Redesigning a 66-residue minibinder against a thioesterase-like domain, one step at a time

The target is a fluoroacetyl-CoA-specific thioesterase-like domain-containing protein from Vagococcus, and the sequence used may be only one domain of it.

Target sequence: MYEKEFLVMDTMTAKVMGSGDLPVLATPSLIAAVEETCRDFMKQRLSQEQTSVGVSISCQHLHPTGIGQSFVVKIIEKKFEKRKSEYIFEVADKRTKIAEGTHIRVIVNRQRFMKNLEN

Starting binder: QNLLPVPLSFPEKPGMSPREYRNMAREYARKRGVRPLRLLAEPQENGRVEVTMWLSRADYDKLMAQ

Folding the sequences together gives this model.
């Protein structure tokens, strides 16, 4: 059971990010929290030369969360195939489940990945 | 955000949830006047639970000055 808790700051809101008009947790900020949680989970299982990079994410953002409230990203299921890792996640605040979805990350060599960006 | 991690260590207790360990870290932070922006509880092999709290630069510096 792997879960990470996040405090909603005003910089994470749709109003401040420009993704919406209301001062509530922005979907992009929630997605970033999900990616951070999955990256941290994988990091413990990788060598120093390796990291993981996000490939896709599917998220249903079901309910709003306000500034000063906390939410928890929970990894429900994990599946690994070669260099690919797949996650099923749920997100909840104090009151309810606020989001759910899937995320895919790929394990890469740090130096090789960055060198390939030169082209 | 350039958040700074501070690991804390607590004895593992039977039946205690990850939320309860995060609350222990939150209380530690409250007593020292800092506000965690992220919390992660991870059981360790040595019978302890590590709770990492992430702080702003300002709160990190405040904590380290104590």
């Amino acid at each position: 059971m792997y879960e990470k808790e996040f405090l909603v700051m005003d910089t994470m809101t749709a109003k401040v990010m420009g993704s919406g008009d209301l001062p509530v947790l922005a979907t992009p900020s929630l997605i970033a929290a999900v990616e951070e949680t999955c990256r941290d989970f994988m990091k413990q299982r990788l060598s120093q030369e390796q990291t993981s990079v996000g490939v896709s994410i599917s998220c249903q953002h079901l309910h709003p969360t306000g500034i000063g409230q906390s939410f928890v990203v929970k990894i429900i299921e994990k599946k690994f195939e070669k260099r690919k890792s797949e996650y099923i996640f749920e997100v909840a605040d104090k009151r309810t489940k606020i989001a759910e979805g899937t995320h895919i990350r790929v394990i890469v060599n740090r130096q090789r990945f960055m060198k390939n960006l030169e082209n | 955000q350039n958040l700074l991690p501070v690991p804390l260590s607590f004895p593992e207790k039977p039946g205690m949830s990850p939320r309860e360990y995060r609350n222990m870290a939150r209380e530690y932070a409250r007593k020292r006047g800092v506000r965690p922006l992220r919390l992660l509880a991870e059981p360790q092999e040595n019978g302890r639970v590590e709770v990492t709290m992430w702080l702003s630069r300002a709160d990190y510096d405040k904590l380290m000055a104590q």

Nothing here was measured: the structures are predicted, and each effect on binding is a computed call that rests on how a structure prediction model scored the interface.

The site on the target was mostly one strand, Y2 through L7, with M9 just beyond it and the helix residues E36, D40 and Q44 nearby. Three of its side chains, E3, E5 and E36, are acidic. The binder met it with a helix and a strand. From the helix, P18 touched the target's E3, R22 formed salt bridges with E3 and E5, and R26 formed another with E5. From the strand, L37 and L39 made backbone-to-backbone hydrogen bonds with the target's L7 and E5, R38 paired with E36, L40 rested on Y2 and K4, and E42 hydrogen-bonded to Q44. R35, in the loop before that strand, lay against L7 and M9, and W54, on the next strand, covered K4. Each step below was made on the running best, which at first was the starting binder.

The first step combined L37->I, L39->F and L40->N, all on the binder's pairing strand. L37 also touched the target's M9 and L39 the side chain of E5, while L40 sat on Y2 and K4. My guess is that L37->I, L39->F and L40->N together weaken binding severely. The model could not place the variant with confidence, so there were no new contacts to read. Swapping a greasy leucine for polar asparagine may have hurt, but the three changes cannot be separated.

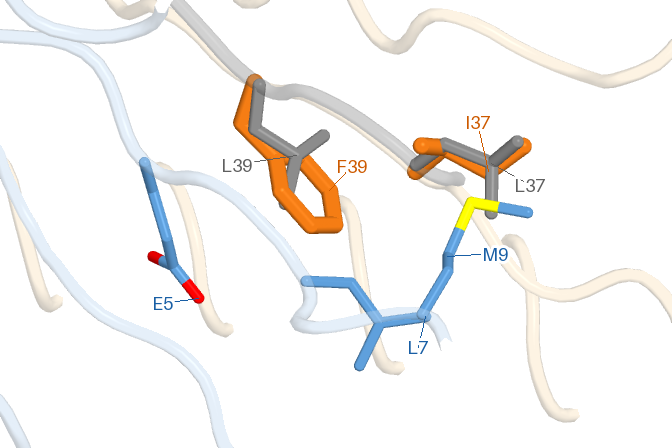
Binder mutations L37->I and L39->F near the target's E5, L7 and M9, with old side chains in gray, new ones in orange and target residues in blue. Here and below, any dashes link polar atoms that lie close in one sampled model; the description keeps to bonds found in a majority of the models.

The next step joined P18->E, R35->P and E42->L. In the running best, P18 met the target's E3, R35 met L7 and M9, and E42 held its hydrogen bond to Q44. Per the model, binding after P18->E, R35->P and E42->L, relative to the running best, moved far downward. No trustworthy arrangement came back. One plausible contributor is charge, since P18->E set a second acid beside the target's E3, though the blame cannot be assigned.

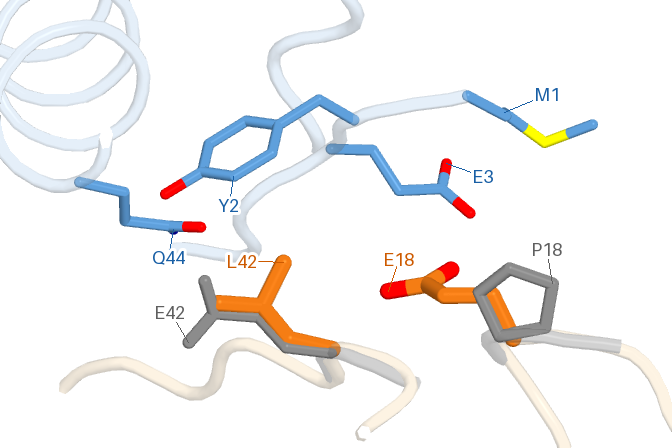
Binder mutations P18->E and E42->L laid onto the earlier pose, with the target's M1, Y2, E3 and Q44.

E42->P came next, alone. This was the strand residue whose side chain hydrogen-bonded to the target's Q44. Should E42->P be made, recognition of the target is predicted to deteriorate badly. The variant had no reliable pose. Proline cannot replace the acid group that made the hydrogen bond, which probably matters here.

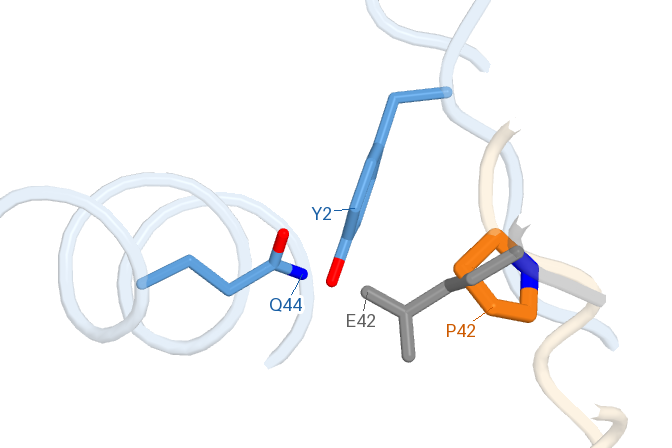
Binder mutation E42->P laid onto the earlier pose, beside the target's Y2 and Q44.

L39->I then changed the leucine at the middle of the strand, which was joined to the target's E5 through its backbone and also lay against that residue. L39->I likely disfavors complex formation, and by a wide margin. The prediction again failed to settle. Isoleucine is as greasy as leucine and the same size, so the contacts do not explain so large a drop.

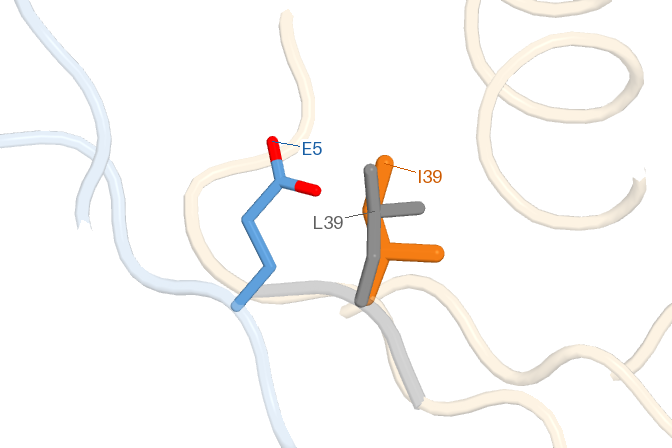
Binder mutation L39->I laid onto the earlier pose, next to the target's E5.

The following step was N23->D, on the binder's helix beside R22. N23 had no steady contact with the target. Grafting N23->D onto the running best is predicted to improve its grip on the target, a plain gain, so the mutation was carried forward. D23 touched nothing on the target either, and R35 lost its contact with M9. The contacts therefore do not account for the gain; an effect within the binder itself is possible but not shown.

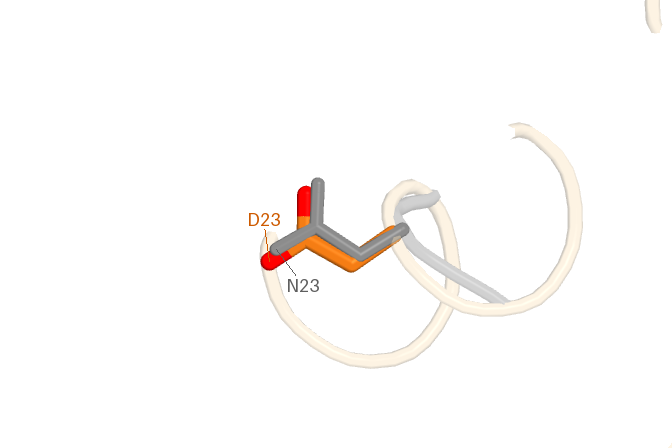
Binder mutation N23->D on the helix, with no target residue close enough to be drawn.

On this new running best, one step brought together R22->P, R35->E and E42->Q. R22 bridged the target's E3 and E5, R35 rested on L7, and E42 now made only slight contact with Y2. Under R22->P, R35->E and E42->Q, the predicted affinity of this binder moves sharply downward. The complex could not be modelled with confidence. Two positive charges were lost facing an acidic target surface, a likely though unisolated part of the trouble.

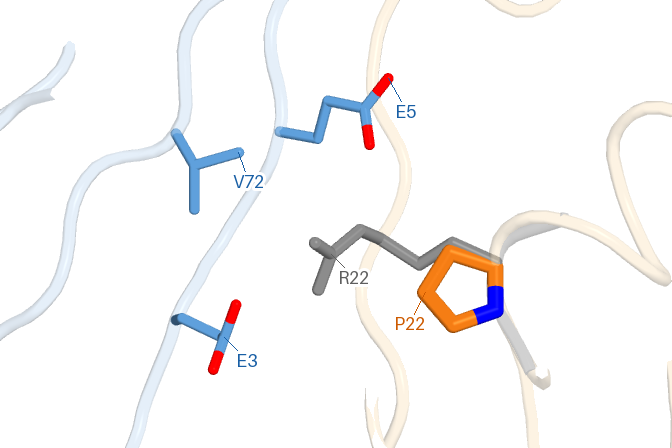
Binder mutation R22->P laid onto the earlier pose, near the target's E3, E5 and V72.

Another step made N2->I, R30->E and E50->K. These sat in the binder's leading loop, its helix and its third strand, and none had a steady contact with the target. My guess is that N2->I, R30->E and E50->K together strengthen binding, again by a plain margin, and all three were kept. None of the new side chains reached the target, but E42 gained a hydrogen bond to Y2. How the three changes led to that is not visible in the contacts, nor is which of them mattered.

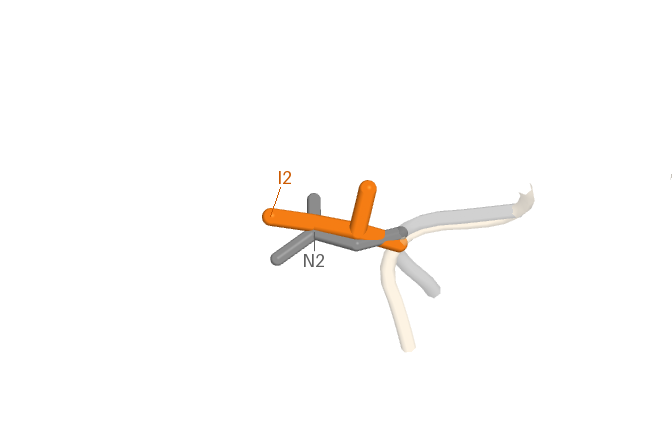
Binder mutation N2->I in the leading loop, with no target residue close enough to be drawn.

P36->K, L37->N and L39->Q followed, in and just before the pairing strand. P36 only grazed the target's L7, while L37 and L39 kept their backbone hydrogen bonds to L7 and E5 and their side-chain contacts with M9 and E5. Per the model, binding after P36->K, L37->N and L39->Q, relative to the running best, moved far downward. No dependable pose emerged. Two greasy side chains had become polar, which may have cost contact, but the changes came as a set.

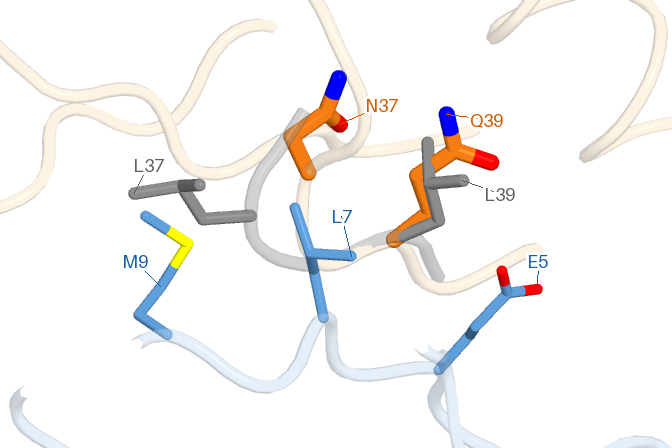
Binder mutations L37->N and L39->Q laid onto the earlier pose, with the target's E5, L7 and M9.

The next step held P18->H, R38->Y and L39->T. P18 touched the target's E3, R38 bridged E36 and lay along K4 and F6, and L39 was paired with E5. Should P18->H, R38->Y and L39->T be made, recognition of the target is expected to deteriorate greatly. The new contacts could not be read from so uncertain a model. Tyrosine lacks the charge that R38 offered to E36, one likely cost among three untested ones.

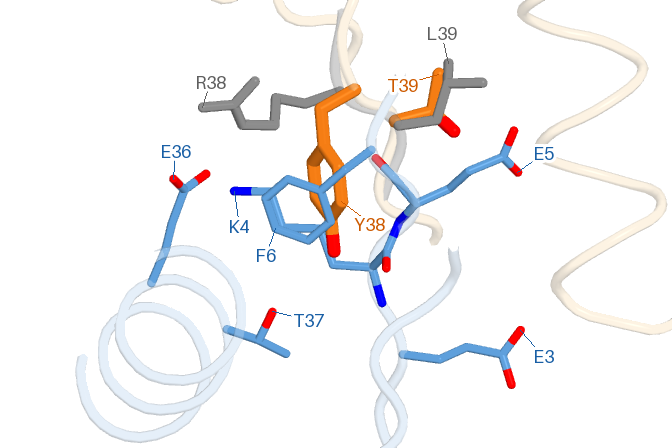
Binder mutations R38->Y and L39->T laid onto the earlier pose, around the target's E3, K4, E5, F6, E36 and T37.

L40->I was made by itself, at the strand leucine resting on the target's Y2 and K4. L40->I likely disfavors complex formation, by a plain margin in the model. Here the pose could be read: I40 kept Y2 but let go of K4, R38 gained contact with E36, and E42 lost its hydrogen bond to Y2. The two side chains are equally greasy, so the branched shape of isoleucine may simply fit less well.

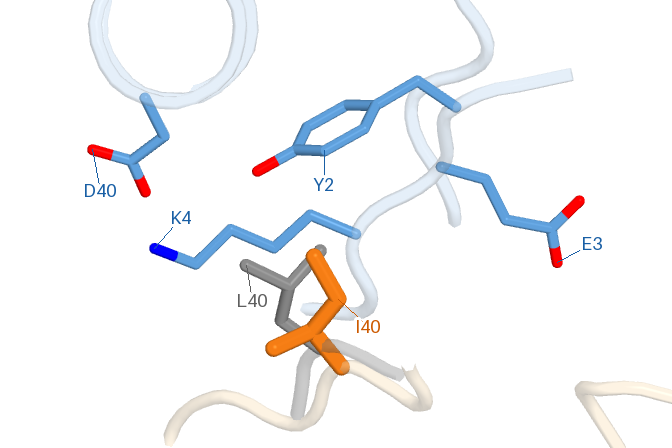
Binder mutation L40->I, with the target's Y2, E3, K4 and D40.

R22->H tested the helix arginine that held salt bridges with the target's E3 and E5. Grafting R22->H onto the running best is predicted to loosen its grip on the target severely. The model gave no firm placement. Histidine is mostly uncharged at neutral pH, so it is probably a poor partner for two acids.

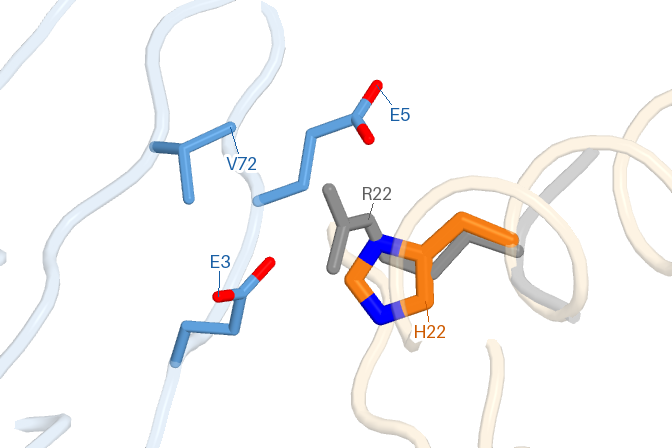
Binder mutation R22->H laid onto the earlier pose, near the target's E3, E5 and V72.

A further step combined P18->L, R38->H and L40->V. Before it, P18 met the target's E3, R38 paired with E36 while covering K4 and F6, and L40 sat on Y2 and K4. Under P18->L, R38->H and L40->V, the computed affinity of this binder moves sharply downward. Its pose was too uncertain to interpret. The weaker charge of histidine opposite E36 is one possible reason, not separable from the other two.

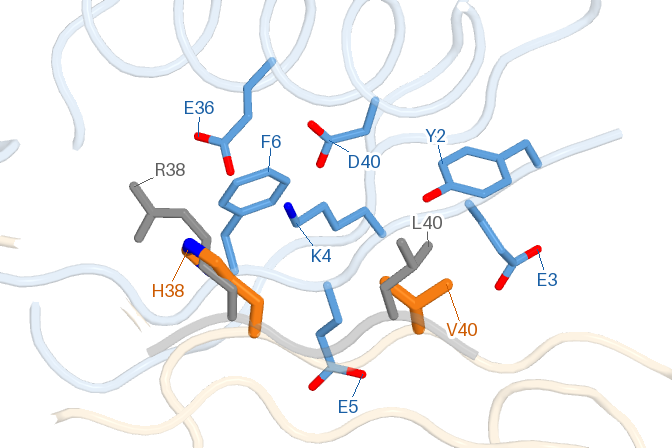
Binder mutations R38->H and L40->V, with the target's Y2, E3, K4, E5, F6, E36 and D40.

R22->Q returned to the arginine bridging the target's E3 and E5, this time with a long polar side chain. My guess is that R22->Q weakens binding severely. Once more the model offered no pose to rely on. Glutamine can hydrogen-bond but carries no charge, so the salt bridges could not be kept, which fits the result for histidine.

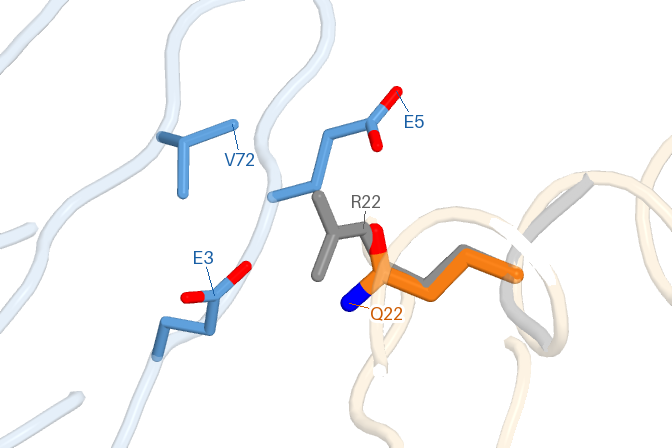
Binder mutation R22->Q laid onto the earlier pose, near the target's E3, E5 and V72.

L39->P changed the strand residue paired through its backbone with the target's E5. Per the model, binding after L39->P, relative to the running best, moved far downward. The predicted complex was not trustworthy. Proline's ring restricts the backbone, which probably suits a pairing strand badly.

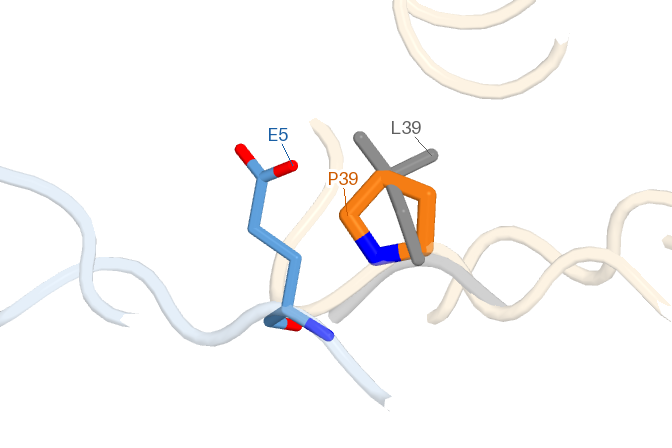
Binder mutation L39->P laid onto the earlier pose, next to the target's E5.

The next three came together: R22->N, R38->K and L39->M. R22 bridged the target's E3 and E5, R38 bridged E36, and L39 was paired with E5. Should R22->N, R38->K and L39->M be made, recognition of the target is predicted to deteriorate badly. This time the contacts were legible. K38 kept the salt bridge with E36 and M39 kept its pairing with E5, but N22 was left with only a faint touch on E5, and E42 lost its hydrogen bond to Y2. The lost charge at R22 is the likeliest cause, though the step does not isolate it.

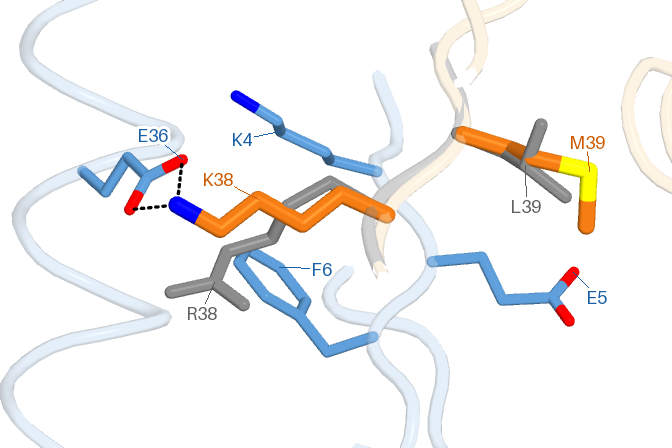
Binder mutations R38->K and L39->M, with the target's K4, E5, F6 and E36.

E42->A removed most of the side chain that, in the running best, touched the target's Y2 and hydrogen-bonded to it. E42->A likely disfavors complex formation, and strongly. A42 had no steady contact with the target, and the whole pose shifted. Alanine has no polar group to offer Y2, which probably explains part of the loss.

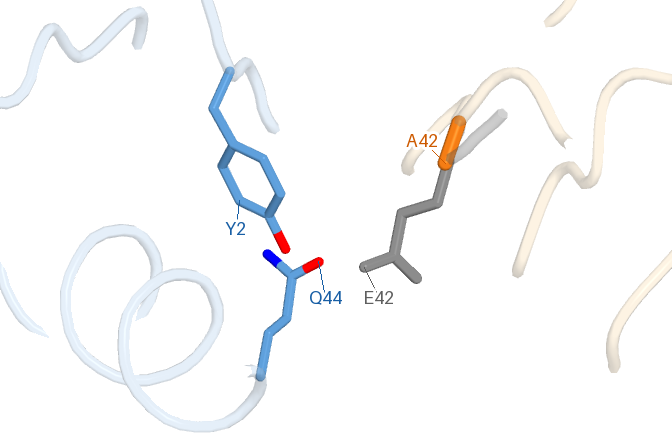
Binder mutation E42->A, beside the target's Y2 and Q44.

R38->Y was then made alone, at the arginine paired with the target's E36 and lying on K4 and F6. Grafting R38->Y onto the running best is predicted to loosen its grip on the target severely. Y38 still covered K4 and F6 and even reached M9, but the salt bridge with E36 was gone. More aromatic contact apparently did not make up for the missing charge.

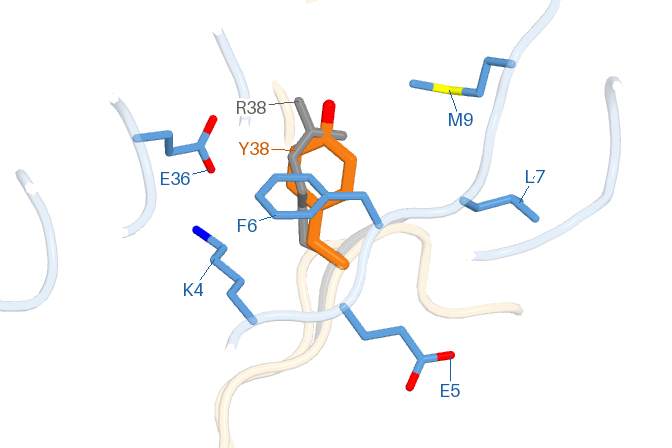
Binder mutation R38->Y, with the target's K4, E5, F6, L7, M9 and E36.

R26->K, L39->R and E42->Q formed another step. R26 bridged the target's E5, L39 was paired with that same residue, and E42 hydrogen-bonded to Y2. Under R26->K, L39->R and E42->Q, the predicted affinity of this binder moves far downward. The model settled on no clear pose. R26->K kept the positive charge, so the trouble may lie more with the other two, but that remains a guess.

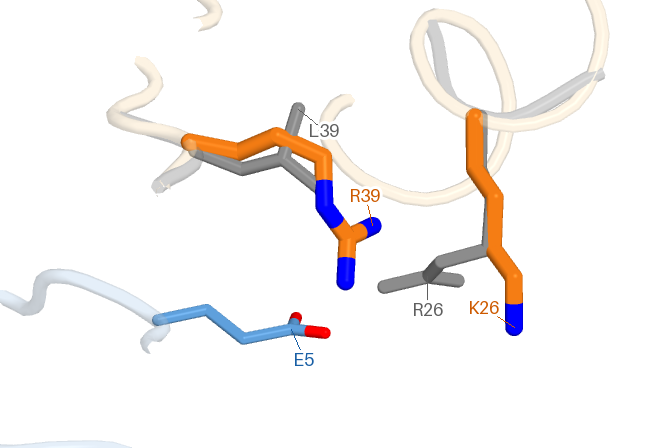
Binder mutations R26->K and L39->R laid onto the earlier pose, near the target's E5.

E42->Q was also made alone, a near match in size that trades the acid for a neutral amide. E42 was touching the target's Y2 and hydrogen-bonded to it. My guess is that E42->Q weakens binding severely. Q42 hydrogen-bonded to the target's Q44 instead of Y2. Since the size hardly changed, the lost negative charge is the likely reason.

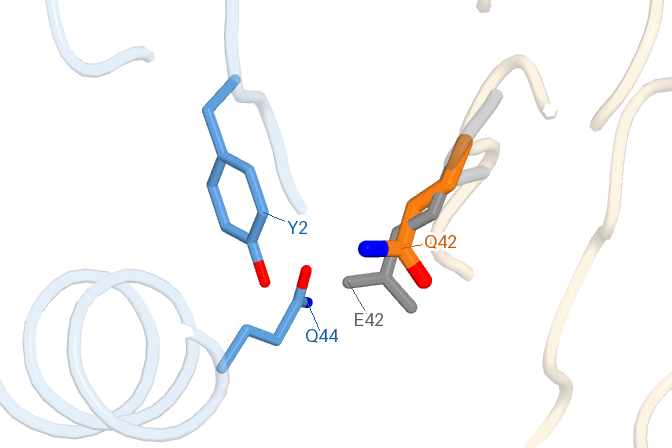
Binder mutation E42->Q, beside the target's Y2 and Q44.

The best design overall was therefore the starting binder with N2->I, N23->D, R30->E and E50->K, predicted to bind far better than the start, with a confidently modelled interface.

Final binder: QILLPVPLSFPEKPGMSPREYRDMAREYAEKRGVRPLRLLAEPQENGRVKVTMWLSRADYDKLMAQ

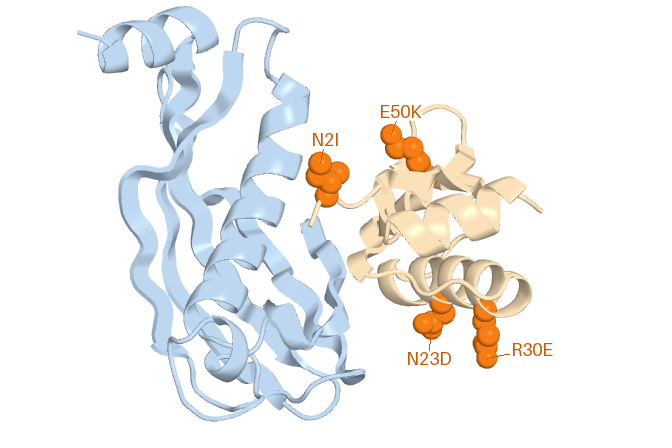
The whole final complex, with the target in pale blue, the binder in pale orange and the side chains that differ from the start as orange spheres.

What this target wants, as far as the predictions go, is positive charge facing its acids and a well-fitted strand alongside its own. At R22, opposite the target's E3 and E5, they favor arginine: neutral glutamine and mostly neutral histidine each failed alone. At R38, opposite E36, they favor a positive side chain over tyrosine; lysine kept the bridge, but only in a step that fared badly as a whole. R26 also bridges E5, yet was changed only in company, so its need for arginine is unproven.

On the strand, L39 pairs with E5 and appears to want leucine, since even isoleucine was predicted to be much worse, and proline is best avoided. L40 favors leucine over isoleucine for covering Y2 and K4. E42 favors an acid near Y2, as proline, alanine and glutamine each did badly alone. P18, R35 and L37 were changed only in groups that lost, and W54 was never changed, so keeping them is the cautious choice rather than a tested rule.

The predicted gains all came from positions that do not touch the target: N23->D alone, and N2->I, R30->E and E50->K as a set. For this binder, the predictions favor leaving the contact residues alone and looking for improvement around them.